Reshaping a minibinder for a DUF402 protein

A phenylalanine on a beta strand, within reach of two binder helices, marks this site on a DUF402 domain-containing protein from a Chloroflexota bacterium. Around it lie more aromatic rings and a scattering of charges.

Target sequence: MMKKIRNEMKSIDVIKLDHEGRETFRYQGQVLKQDQDKLVLEAYFGFEEVVVEDLIIIKGDRFVERFYSDRWYNIFEIHAGEDDQLKGWYCNIGHPAVFENGSVSYRDLALDLLVYPDGRQVVLDEDEFATLDVSEEIKQQARQGLRELQTYIERIRKDLS

Starting binder, 63 residues: LPRENFSPTNKRSVELFGNLFAKVDRLRGSGEHVPFSDRLELARLYVIVQELYAEDVRRAAAQ

That phenylalanine is the target's Phe25, met by Leu16 from the binder's first helix and Glu41, Arg44 and Leu45 from its second. All structures and binding outcomes here are computed predictions, not measurements. Each mutant is built on and compared with the reference, the best design so far.

1. Problem: Will the target be bound less tightly after L16Q+L45V? Solution: Yes, far less tightly, the prediction says. Binder Leu16 lies along target residues Glu23 to Arg26, and Leu45 also touches Phe25. The mutant has no reliable placement, perhaps because polar glutamine and shorter valine cover that ring poorly.

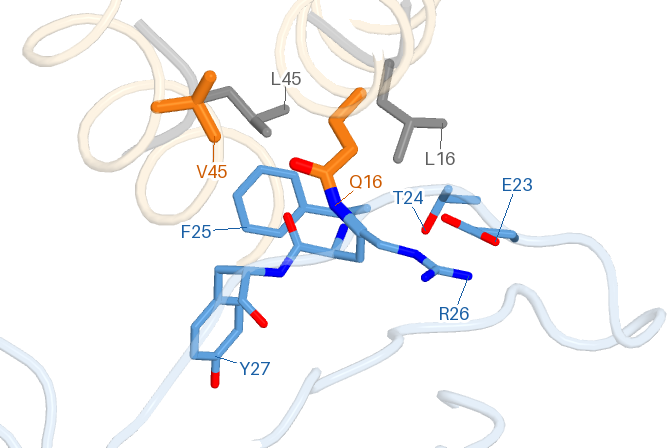
L16Q+L45V, with old side chains gray, new ones orange and target Glu23 to Tyr27 blue. In every panel, a dashed line is a polar contact in that particular model; only those that persist from model to model count as bonds in the text.

2. Problem: Is P35K+E41K likely to harm binding? Solution: Yes, likely very harmful. Binder Pro35 only grazes the target, but Glu41 forms a salt bridge with target Lys16. A lysine there would set positive against positive, which may explain why no convincing complex emerges.

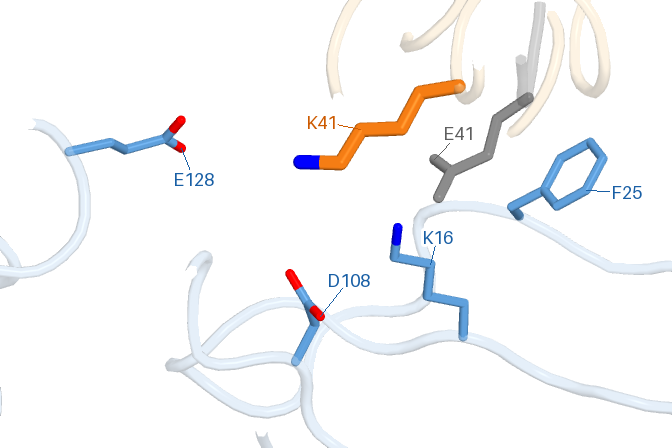
E41K with target Lys16 and Phe25.

3. Problem: Does R44Q+L45F reduce binding? Solution: Yes, predicted binding falls sharply. Binder Arg44 rests against target Phe25, Tyr27 and Phe45 while pairing with Glu65. Glutamine lacks that charge, and the second replacement adds bulk beside target Phe25. Either could account for the uncertain docking.

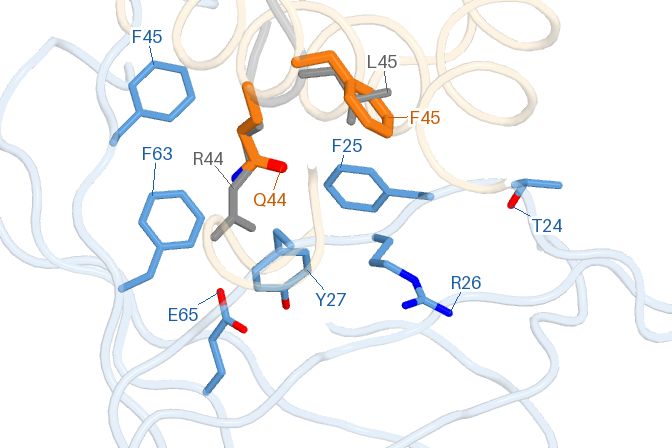
R44Q+L45F overlaid on the reference pose, with target Phe25, Tyr27, Phe45 and Glu65.

4. Problem: Which way does R12E+E41Q+A43V shift affinity? Solution: Downward; it likely drops steeply, with no dependable pose. The binder gives up the charges that pair Arg12 with target Glu23 and Glu41 with target Lys16, while valine enlarges a side chain facing target Phe45 and Phe47. These effects cannot be separated.

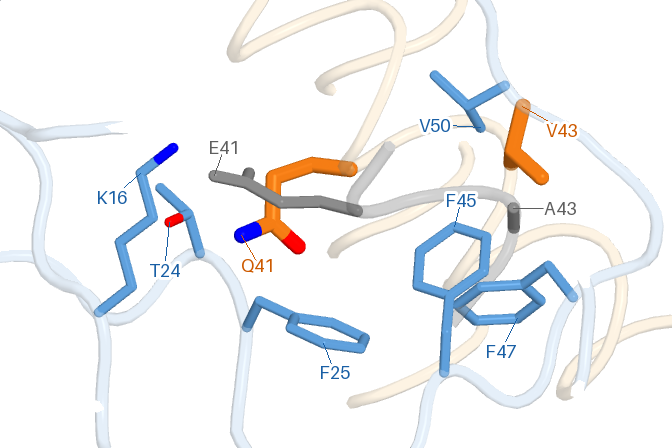
E41Q+A43V with target Lys16, Phe25, Phe45 and Phe47.

5. Problem: Would S37W+L40F+E41V make the binder better? Solution: Probably not; it looks far worse and finds no clear position. Binder Ser37 skims the target, and Leu40 nestles against target Phe45, Phe63 and Tyr90. Two new rings may crowd this region, and valine cannot pair with target Lys16.

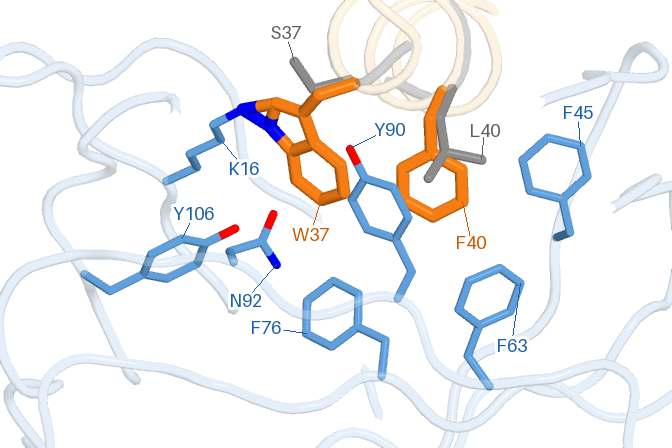
S37W+L40F with target Lys16, Phe45, Phe63 and Tyr90.

6. Problem: Will the target be bound less tightly after T9R+H33K? Solution: No, much more tightly by prediction, and both replacements carry forward. Binder Thr9 hydrogen-bonds to target Asp13 and touches Arg26; the longer Arg9 reaches target Gln28 instead. In the binder's loop, His33 brushes target Asp125, whereas Lys33 has no steady partner. Added positive charge may suit these acidic neighbours, though the contacts hardly explain so large a gain.

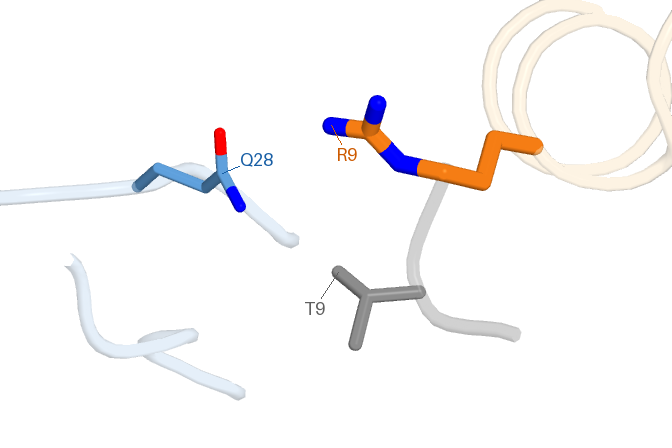
T9R with target Gln28, the earlier binder overlaid on the new pose.

7. Problem: Is E41D+I48V likely to harm binding? Solution: No, likely beneficial, and this becomes the reference. Binder Asp41 keeps the bridge to target Lys16 and the contact with Phe25, while Val48 still meets target Tyr27. Shorter side chains may fit more comfortably, but the partners are unchanged.

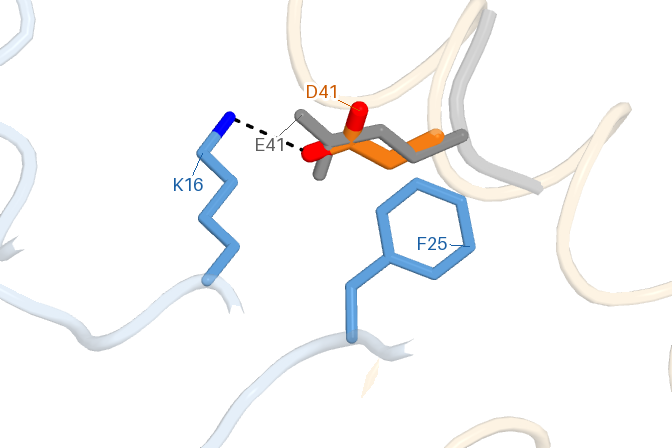
E41D with target Lys16 and Phe25.

8. Problem: Does S37A+A43P reduce binding? Solution: Yes, modelled binding drops greatly, leaving no trustworthy pose. Binder Ser37 loses its hydroxyl near target Lys16 and Asp112, and Ala43, against target Phe45 and Phe47, becomes a rigid proline. This pair alone cannot show which matters.

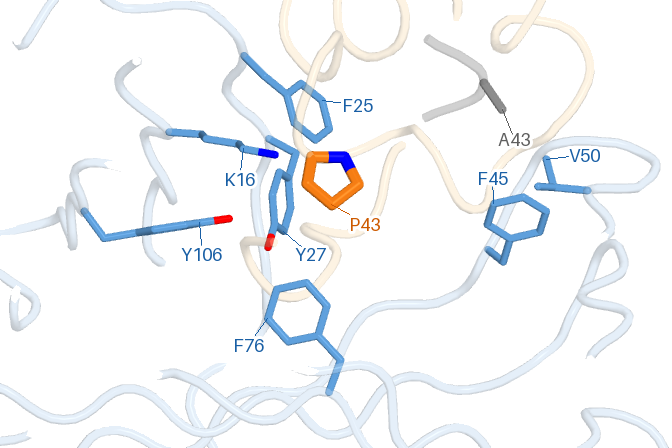
A43P overlaid on the reference pose, with target Phe45 and Val50.

9. Problem: Which way does P35S+V47T shift affinity? Solution: Downward, likely by a lot. Binder Ser35 grazes target Asp125 and Glu128 as proline does, Thr47 stays on target Gly46 and Phe47, and Arg12 gains packing against target Glu23. The contacts explain little, though threonine's hydroxyl may suit that aromatic surface less than valine's methyl.

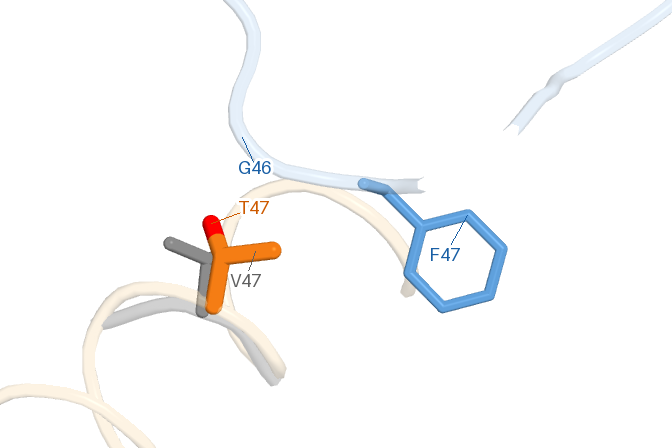
V47T with target Gly46 and Phe47.

10. Problem: Would N19E+P35S+A43P make the binder better? Solution: Probably not; it looks much worse. Of the three original binder residues, only Ala43 makes firm contact, with target Phe45 and Phe47. Without a credible mutant complex, the cause stays open.

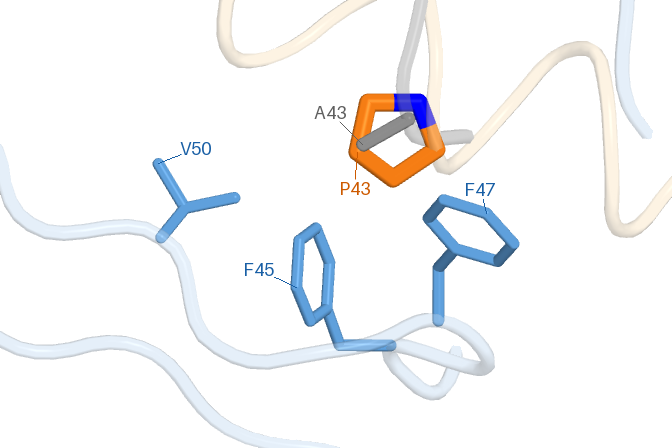
A43P with target Phe45, Phe47 and Val50.

11. Problem: Will the target be bound less tightly after D41G+L45V? Solution: Yes, a looser hold is expected. Glycine removes the binder's bridge to target Lys16 and scarcely reaches Phe25. Binder Val45 still touches that ring, but Arg44 leaves it and hydrogen-bonds to target Tyr27. The lost charge pair and thinner packing plausibly both contribute.

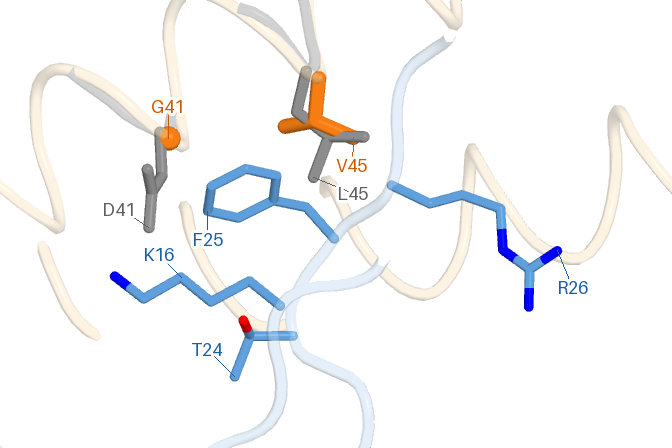
D41G+L45V with target Lys16 and Phe25.

12. Problem: Is N19E+P35S+V47T likely to harm binding? Solution: Yes, likely severely. This is mutant 9, with its polar threonine at the position facing target Gly46 and Phe47, plus an acid replacing binder Asn19, which has no stable contact. The addition rescues nothing, and the pose becomes uncertain.

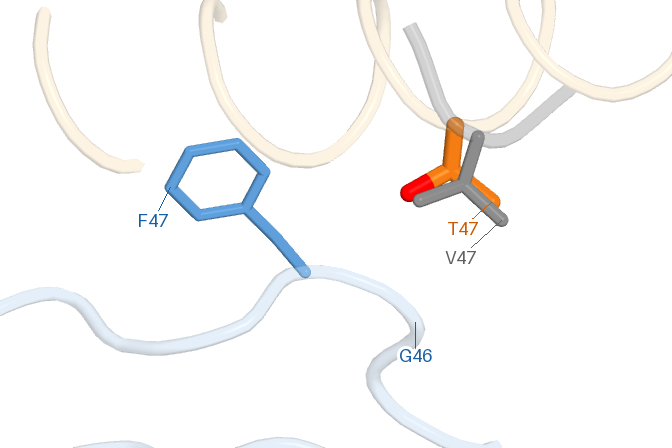
V47T beside target Gly46 and Phe47.

13. Problem: Does R9N+S37R+A43L reduce binding? Solution: Yes, computed binding falls heavily, with no settled pose. In the current reference, binder Arg9 forms a salt bridge with target Asp13, which asparagine cannot make. Arginine at binder position 37 may also repel target Lys16, and leucine may crowd target Phe45 and Phe47.

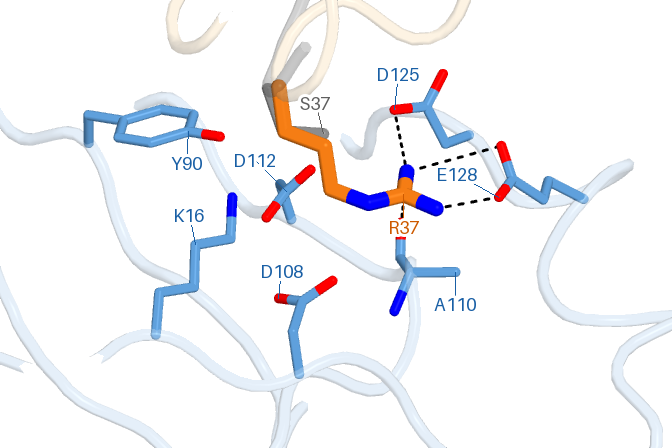
S37R with target Lys16, Tyr90, Asp112 and Asp125.

14. Problem: Which way does N10L+P35S+A43P shift affinity? Solution: Upward; it likely rises, and all three replacements are kept. Binder Pro43 sits against target Phe47 and Val50, leaving Phe45, and binder Lys33 now bridges to target Asp125 and Asp127. Meanwhile, binder Phe36 lets go of target Val50, and Arg39 of the target's Val51 backbone. Mutant 10 differs only in carrying N19E instead of N10L, so the shared replacements fare differently with different company. Binder Leu10 has no lasting target contact, leaving its role unexplained.

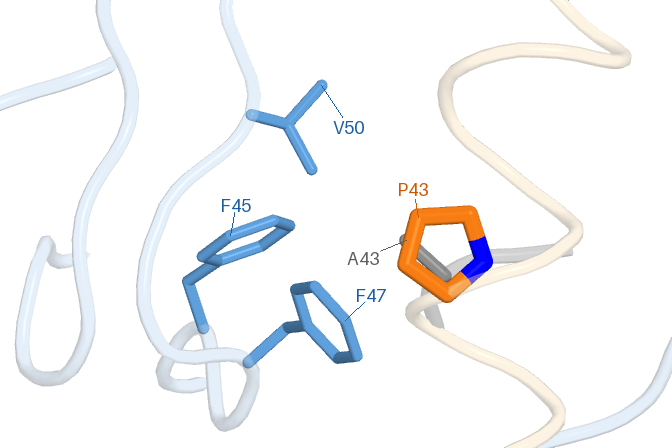
A43P beside target Phe45, Phe47 and Val50.

15. Problem: Would K33N+P43W+R44M make the binder better? Solution: Probably not; it looks far worse. Neutral side chains forfeit the binder's bridges from Lys33 to target Asp125 and Asp127, and from Arg44 to target Glu65. Bulky Trp43 reaches target Glu48, but the binder shifts and its Arg9 loses target Asp13. The extra packing apparently cannot repay the lost charge pairs.

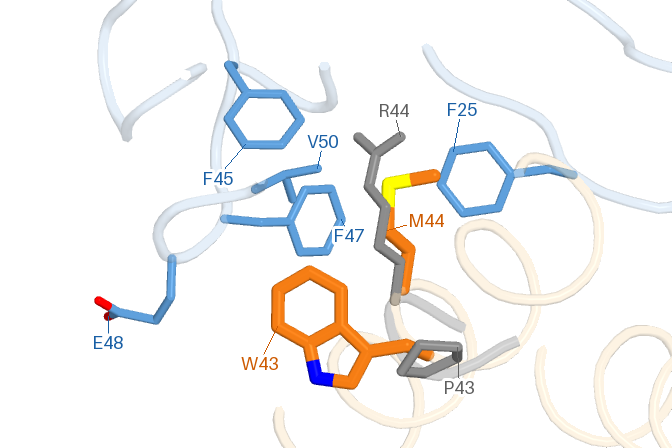
P43W+R44M with target Phe25, Phe47, Glu48 and Val50, the earlier binder overlaid on the new pose.

16. Problem: Will the target be bound less tightly after F36L+L45I? Solution: Yes, far less tightly in the model. Binder Phe36 contacts target Val52, Glu53, Tyr90, Leu114 and Leu124, with a backbone hydrogen bond to Asp125. Leucine keeps only Val52, Tyr90 and Leu124, and binder Lys33 loses target Asp127. An underfilled pocket is plausible, but branched Ile45, though still on target Phe25, may share the blame.

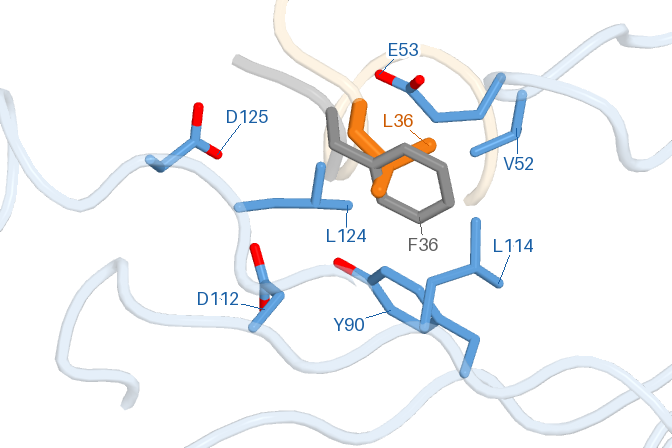
F36L with target Val52, Tyr90, Leu114 and Leu124.

17. Problem: Is F36D+L40F likely to harm binding? Solution: Yes, likely harmful. Binder Asp36 gives up most of the ring's packing and brings negative charge close to target Glu53 and Asp125. Binder Phe40 trades target Phe45 for Phe63. New hydrogen bonds from binder Ser37 seem insufficient compensation.

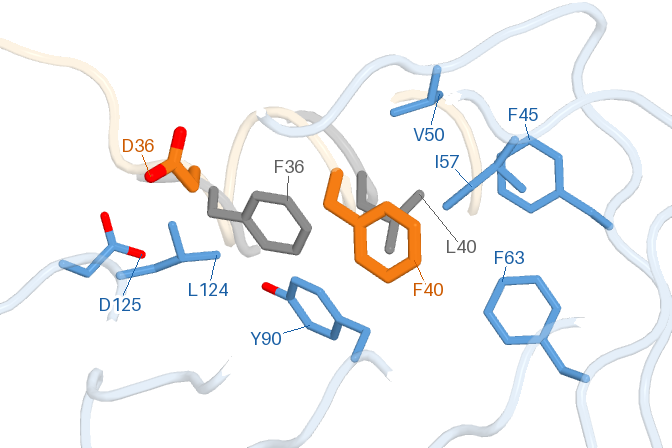
F36D+L40F with target Ile57, Phe63, Tyr90, Leu124 and Asp125.

18. Problem: Does F36Y+L40W reduce binding? Solution: Yes, a reduction is predicted. Binder Tyr36 hydrogen-bonds to target Glu53 but loses Tyr90 and Leu114. Trp40 leaves target Phe45 and Tyr90 for other nonpolar partners, and binder Arg44 loses target Tyr27 and Glu65. The larger rings may keep the helix from seating well.

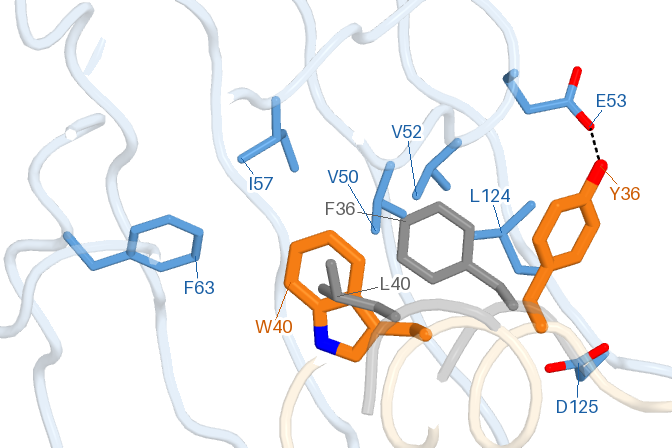
F36Y+L40W with target Val52, Glu53, Ile57 and Phe63.

19. Problem: Which way does R12P+L40D shift affinity? Solution: Downward; it likely plunges, and no reliable complex forms. Proline removes the binder's bridge to target Glu23 and may distort the first helix. Aspartate puts a charge where binder Leu40 meets target Phe45, Ile57 and Tyr90, probably a costly place to bury one.

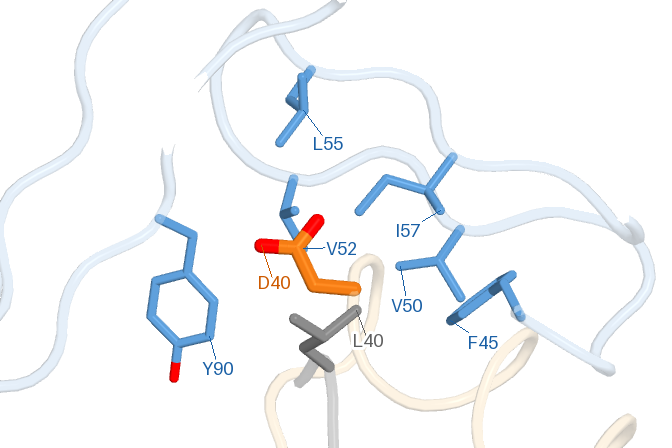
L40D overlaid on the reference pose, with target Phe45, Ile57 and Tyr90.

The best design is mutant 14, carrying T9R+N10L+H33K+P35S+E41D+A43P+I48V. Its interface is confidently modelled, and its predicted binding is far better than that of the starting binder.

Final sequence: LPRENFSPRLKRSVELFGNLFAKVDRLRGSGEKVSFSDRLDLPRLYVVVQELYAEDVRRAAAQ

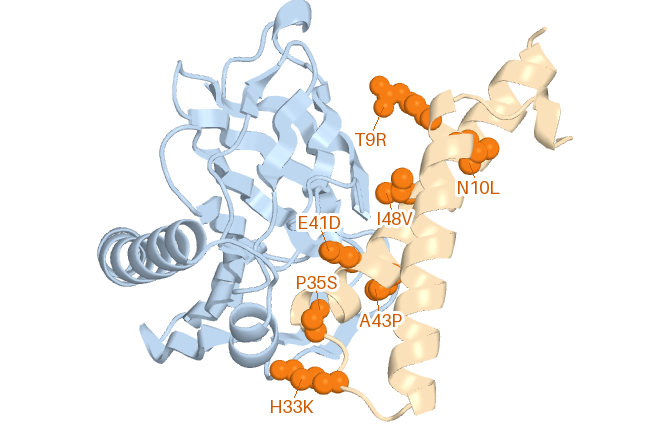
The final complex, with the target pale blue, the binder pale orange and side chains that differ from the start as orange spheres.

What does this target want? The predictions favor a nonpolar core built mainly on the binder's second helix: Phe36 against target Val52, Tyr90, Leu114 and Leu124, and Leu40 against target Phe45, Ile57 and Tyr90. Binder Leu16 and Leu45 cover target Phe25, and Val48 meets target Tyr27. Around target Phe47 sit the binder's Tyr46, Val47 and a compact residue at 43, either alanine or, in a suitable background, proline.

Around that core, they favor complementary charges: Arg9 for target Asp13, Arg12 for target Glu23, Lys33 for target Asp125 and Asp127, Arg44 for target Glu65, and an acid at 41 for target Lys16.

They disfavor removing or reversing those charges, putting polar groups into the core, and adding bulk at binder positions 37, 40 or 43. Even mild swaps at 36 and 45 appear only in weaker-looking designs. Since every mutant combines replacements, these preferences are inferences about positions acting together.